Engineer: What surface of the esterase TesA, from Gammaproteobacteria, does this 94-residue minibinder cover?

Target: MLLIGLVNTVQAKTLLVLGDSLSAAYGISPSEGWVSLMADRLSQESADYQVVNASVSGETTSGGLNRLPSLLATHTPQWVLIELGANDALRGTPISVIRENLSTLIELSLAADAQVLLIGIRIPSNYGARYGDAFFELFTEVADHYEVDRVPFLLENVALNWDLMQSDGLHPNAQAQPVILDNVWPFVERLLED

Starting binder: SRRRRREEYEAEARELFEELSERLRSLRAEAGDPSVSDREVLWVAAWAITMAENLIEQWRAHRGLEEQRERLRGLLDELLAARRRRERRARRRR

Predicted starting complex, target first:
Amino acid sequence: MLLIGLVNTVQAKTLLVLGDSLSAAYGISPSEGWVSLMADRLSQESADYQVVNASVSGETTSGGLNRLPSLLATHTPQWVLIELGANDALRGTPISVIRENLSTLIELSLAADAQVLLIGIRIPSNYGARYGDAFFELFTEVADHYEVDRVPFLLENVALNWDLMQSDGLHPNAQAQPVILDNVWPFVERLLED
Amino acid sequence: SRRRRREEYEAEARELFEELSERLRSLRAEAGDPSVSDREVLWVAAWAITMAENLIEQWRAHRGLEEQRERLRGLLDELLAARRRRERRARRRR
Repeated sequence: MLLIGLVNTVQAKTLLVLGDSLSAAYGISPSEGWVSLMADRLSQESADYQVVNASVSGETTSGGLNRLPSLLATHTPQWVLIELGANDALRGTPISVIRENLSTLIELSLAADAQVLLIGIRIPSNYGARYGDAFFELFTEVADHYEVDRVPFLLENVALNWDLMQSDGLHPNAQAQPVILDNVWPFVERLLED
Repeated sequence: SRRRRREEYEAEARELFEELSERLRSLRAEAGDPSVSDREVLWVAAWAITMAENLIEQWRAHRGLEEQRERLRGLLDELLAARRRRERRARRRR
């Protein structure tokens, strides 16, 4: 007699990445992307980890919100990494709309019994751009409100280094991906430890 | 509430047009300043250019924002020309 509950004798611990082109390896090989590098590093630590990269180039917080319920149902992840907002900002989406969508993404993930890591995104705004500053601060505000952890700045040490950017000036190249992973990794380690 | 929300979005768009125009004007000035690094100007300009193009397109038919769109388009065209000049200089240095 086969019991369906015994099919999964080694429980996979699933980490879902809901992101945009920065997580979808836009313009580089998928195996070079920081999410793939993270999966490789996790597999060296334990065979129990699974990484589901659900990232879509060009994705917005609204688009992610439309997809997240089915992703949660399909994959039942223990952890959700949210890397969205850059495309909203590039479109000039009102900060209040971005805040509401990120909040809903977190709420849905928490309601599905997942822990959340919010990935901070910064527009190059050192030129006094009120929108850019509000956008960056939004990630801190939302993470603090829901008491979830936050990567401060995904592209730290990357965004101002031309050798690490593609010719469009918007997307990191393959050499940037280990640096991006280093920005994320301490927070992933903390997230997995509870 | 529908009218109020639409008016609110229009006001926010007007503010963003004005802010982005100021930012493009500043970036154009920096593109002419040899003390500012080529990498910083080219990278920051890419974000501002993309935002300006998207905002102009999103509001292309809006009659109340024509002056703002035309101003931003003009600044965008000037910045694109300045970016091309810096890219040519950067290639020659290699």

Analyst: A patch of helices and loops. The binder's first helix lies along target G92, P94 and A129 to Y131, while its second covers L90, P124, Y127 and the stretch from A159 to L170. All structures and outcomes here are computed, with no experimental check.

Engineer: Does Q58→L improve or worsen predicted binding?

Analyst: It worsens it greatly, leaving no reliable pose. Binder Q58, in helix 2, only grazes target R91. Leucine cannot hydrogen bond through its side chain, which may matter, but so faint a contact hardly explains the loss.

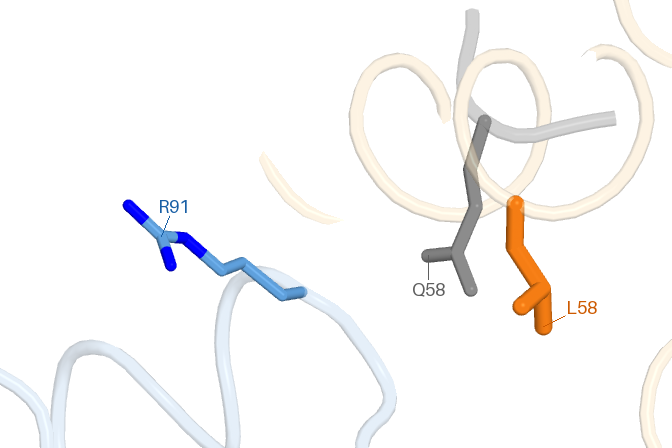
Q58→L laid onto the parent's pose near target R91, with the old side chain gray, the new one orange and target residues blue. Here and below, any dashes link polar atoms that lie close in one sampled model; some don't hold up in repeat predictions, and the text doesn't count them.

Engineer: I claim V44→S makes a better binder than the parent. Agree?

Analyst: Agreed, it is predicted to bind better and becomes the parent. In helix 2, valine rests against target Y127, whereas serine just brushes N126. Binder W47 gains target A86, and binder Q58 bonds to the R91 backbone, so a smaller side chain may let the helix settle.

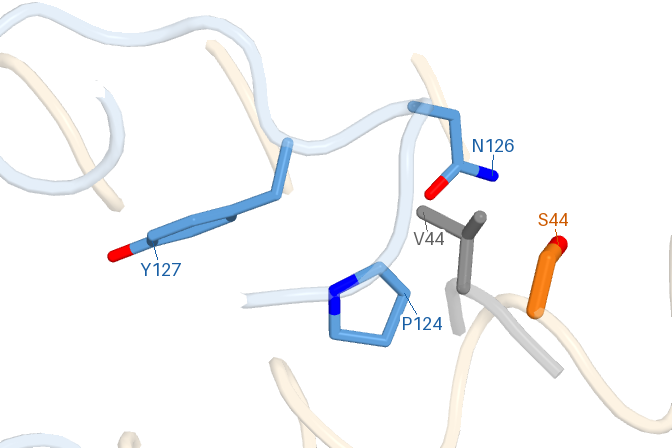
V44→S with target P124, N126 and Y127.

Engineer: Predict how L27→Y, R39→K and L55→K together affect complex formation.

Analyst: It is predicted to be strongly disfavoured, with no dependable placement of the binder. In the parent, L27 in helix 1 has no lasting target contact. In helix 2, R39 leans on target W162 and L55 skims R91 and G92. No single edit can be blamed.

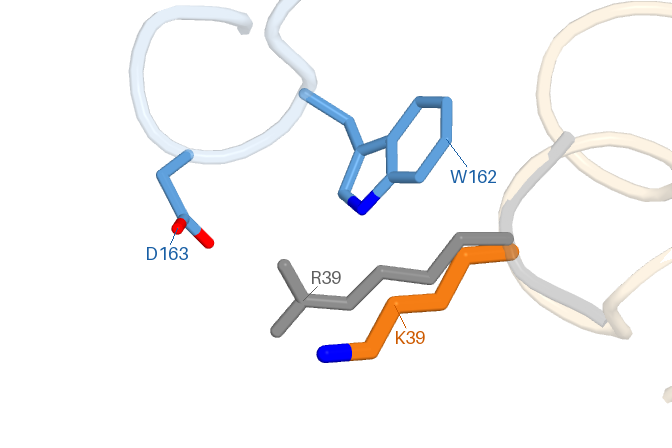
R39→K laid onto the parent's pose, with target W162 and D163.

Engineer: Does L20→A help or hurt?

Analyst: It hurts predicted binding badly, and the pose becomes uncertain. Binder L20, in helix 1, makes no consistent target contact in this parent, so the interface offers no explanation. Its bulk may help hold the binder's helices together.

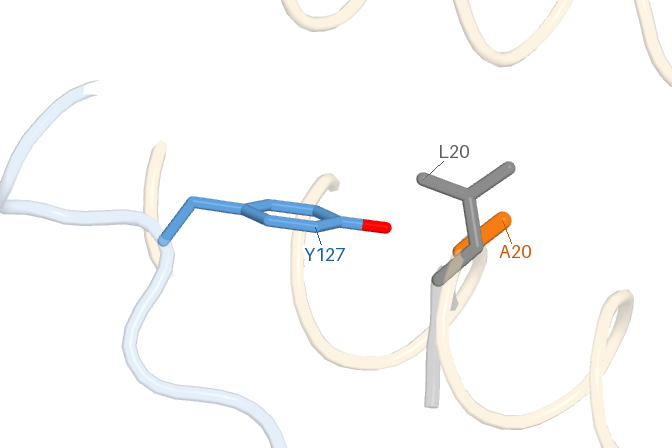
L20→A laid onto the parent's pose near target Y127.

Engineer: Suppose I say R23→W beats the parent.

Analyst: The prediction agrees, and the edit is kept. Arginine in helix 1 hardly reaches target N126, while tryptophan lies against P124 and Y127. Its broad ring plausibly buries the proline and tyrosine surfaces better. Binder S44 also picks up P124.

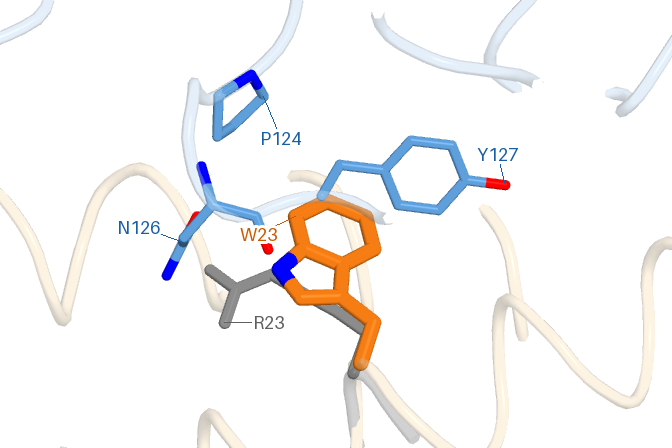
R23→W with target P124, N126 and Y127.

Engineer: What does W43→H do to complex formation?

Analyst: It is predicted to favour it, so this becomes the parent. Tryptophan in helix 2 touches target P124, F153, A159 and L160. Histidine retains P124 and A159 and restores a hydrogen bond to the G169 backbone that the starting design has. A compact polar ring may fit that loop more easily.

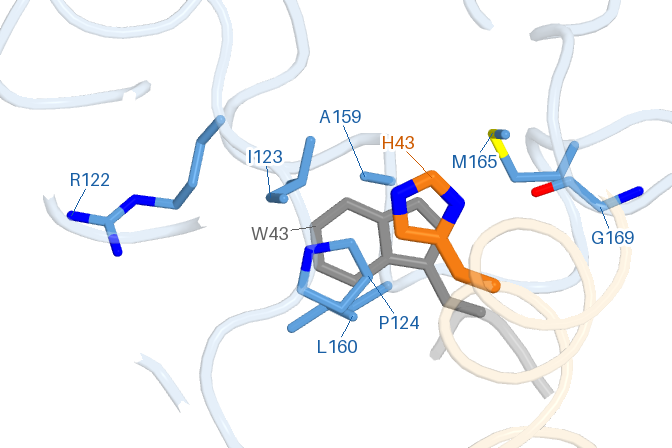
W43→H with target residues including P124, A159, L160 and G169.

Engineer: Is N54→D an improvement or a setback?

Analyst: A large predicted setback. Binder N54, in helix 2, hydrogen bonds to the backbone of target L90 and touches R91. Aspartate keeps only the R91 contact. The likely reason is that asparagine can donate a hydrogen to a backbone carbonyl, while charged aspartate cannot.

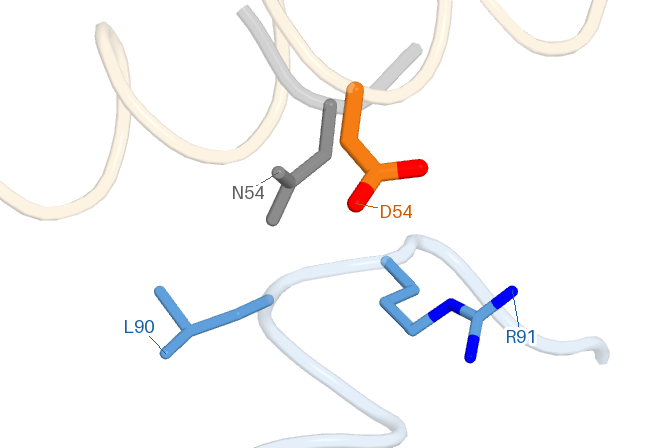
N54→D with target L90 and R91.

Engineer: My claim is that E12→H, R39→G and L42→R together bind better.

Analyst: Agreed, as a prediction, and all three carry forward. In helix 1, H12 keeps glutamate's contact with target P94 and adds Y131 and a hydrogen bond to the G92 backbone. In helix 2, G39 largely lets go of target W162. R42 keeps leucine's contacts with W162 and G169, reaches S167 and bonds to the Q166 backbone. Binder E19 also gains a bond to target Y127. The new hydrogen bonds may help, but credit belongs to the set.

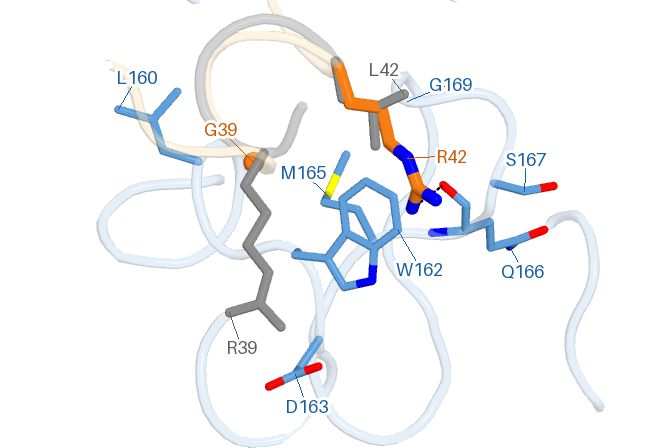
L42→R and R39→G with target residues including W162, Q166, S167 and G169.

Engineer: How does complex formation fare with E30→I?

Analyst: It is predicted to be heavily disfavoured, and no trustworthy pose remains. Binder E30, in helix 1, hydrogen bonds to target N126. Isoleucine has no polar group to offer that amide, which may account for the loss.

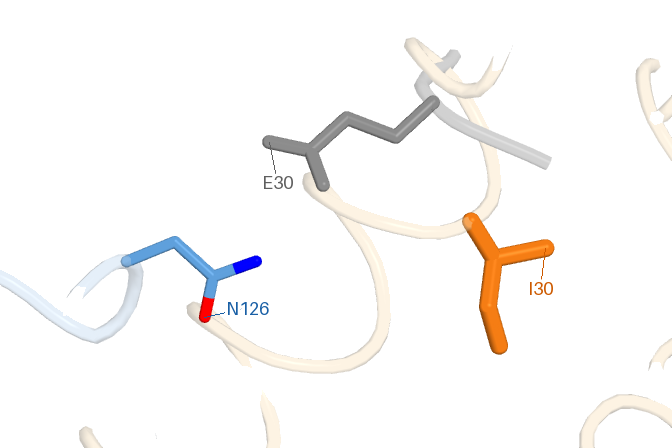
E30→I laid onto the parent's pose near target N126.

Engineer: Does L16→N strengthen or weaken binding?

Analyst: It weakens predicted binding. Leucine in helix 1 sits against target G92 and Y131. Asparagine instead hydrogen bonds to the G92 backbone and R130, and binder S44 loses its bond to target N126. The new polar contacts apparently do not repay the lost nonpolar fit.

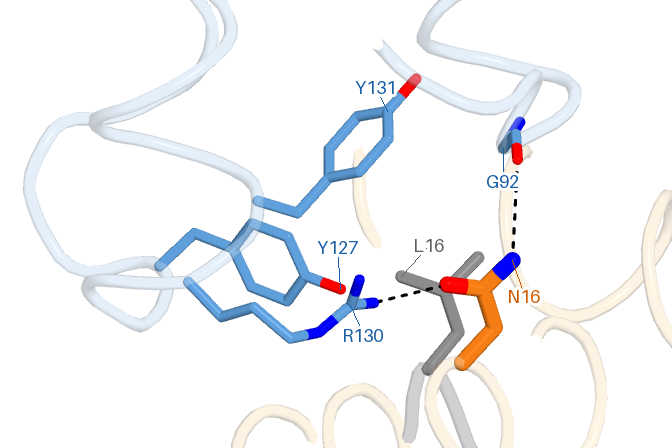
L16→N with target G92, Y127, R130 and Y131.

Engineer: I propose that S44→A outdoes the parent.

Analyst: I disagree, as it is predicted to bind worse. In this parent, binder S44 touches target P124 and hydrogen bonds to N126. Alanine keeps only P124, suggesting the hydroxyl matters as well as small size. Binder E19 also loses its hold on target Y127.

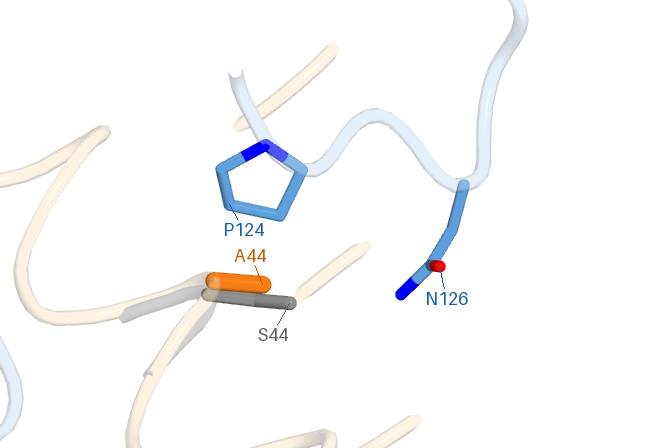
S44→A with target P124 and N126.

Engineer: What is the forecast for Y9→M?

Analyst: Complex formation is predicted to be disfavoured. Both side chains, early in helix 1, touch target P94, though a flat ring may stack on proline better than a flexible chain. Further along, binder E19 and L20 lose target Y127.

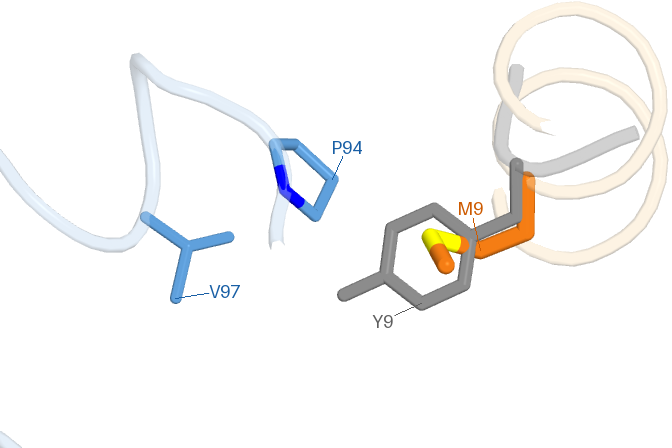
Y9→M with target P94 and V97.

Engineer: Is binding better or worse with L16→F?

Analyst: Worse, in the prediction. Phenylalanine meets target G92 and Y131 just as leucine does, but binder E19 and L20 again come away from Y127. Taken with the asparagine result, this suggests the site prefers a nonpolar side chain of moderate size.

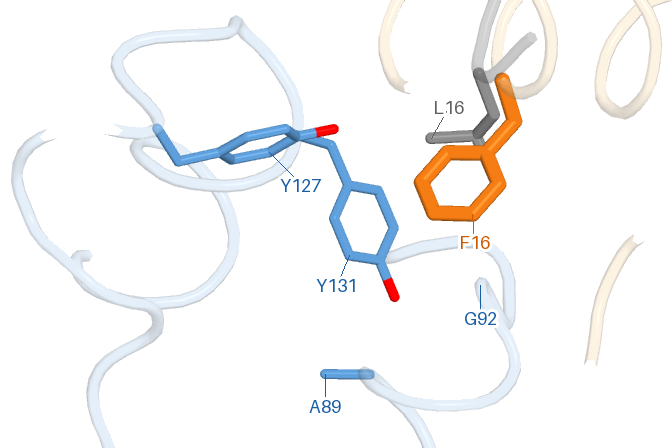
L16→F with target A89, G92, Y127 and Y131.

Engineer: Would you agree that A46→P is the better binder?

Analyst: No, it is predicted to bind worse. Alanine in helix 2 nestles against target G169 and L170, and proline adds D168. Proline lacks the backbone NH a helix needs, however, so it may distort this one. The same Y127 contacts disappear too.

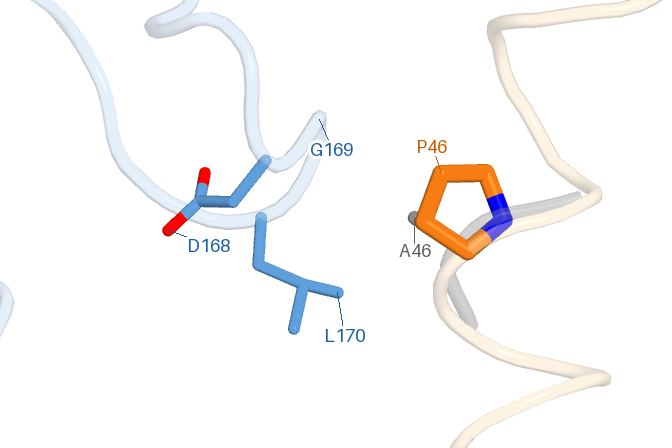
A46→P with target D168, G169 and L170.

Engineer: Predict the combined effect of H12→E, H43→V and S44→M.

Analyst: Complex formation is predicted to be disfavoured. Binder E12 loses histidine's bond to the target G92 backbone and merely skims P94 and I95. V43 adds target W162 but forfeits the G169 bond. M44 touches target S125 and N126, without serine's hydrogen bond or P124 contact. Those missing bonds are a plausible cause, though the edits cannot be separated.

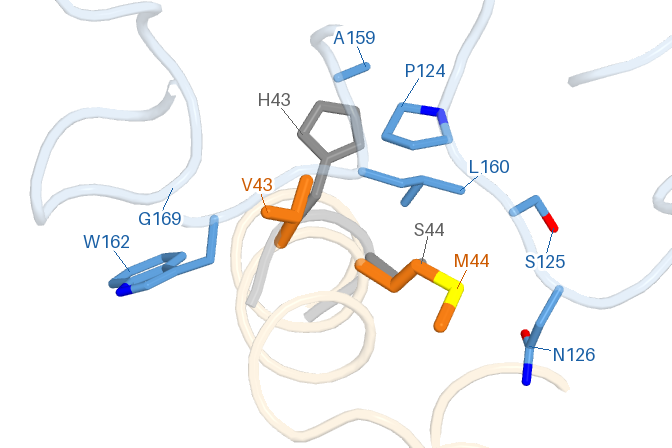
H43→V and S44→M with target residues including P124, N126, W162 and G169.

Engineer: Which design comes out best overall?

Analyst: The one carrying E12→H, R23→W, R39→G, L42→R, W43→H and S44→A's unedited counterpart, serine, from V44→S. It is predicted to bind far better than the start, with a confidently modelled interface.

Final binder: SRRRRREEYEAHARELFEELSEWLRSLRAEAGDPSVSDGEVRHSAAWAITMAENLIEQWRAHRGLEEQRERLRGLLDELLAARRRRERRARRRR

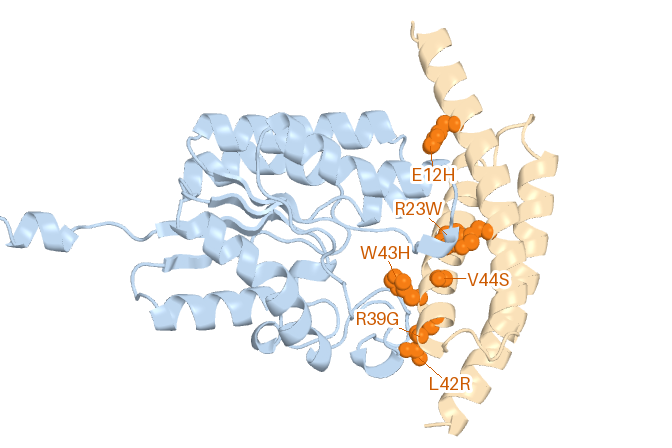
The whole final complex, with the target pale blue, the binder pale orange and side chains that differ from the start as orange spheres.

Engineer: So what does this target want from a binder?

Analyst: The predictions favour nonpolar contact framed by well-placed hydrogen bonds. On binder helix 1, they favour aromatic Y9 at target P94, medium-sized L16 at G92 and Y131, bulky L20, and the W23 ring over P124 and Y127. On helix 2, binder W47, T50 and M51 cover target L90 in the final model, though no round edits them.

Among polar side chains, the predictions favour binder E30 and small S44 at target N126, H43 at the G169 backbone, and N54 and Q58 at the L90 and R91 backbones. Binder H12, G39 and R42 are supported only as a group.

They argue against replacing these hydrogen-bonding residues with nonpolar ones, putting aspartate at binder position 54 or proline at 46, and trimming L20. Several variants predicted to be weaker also pull binder E19 and L20 off target Y127, so that contact looks worth preserving.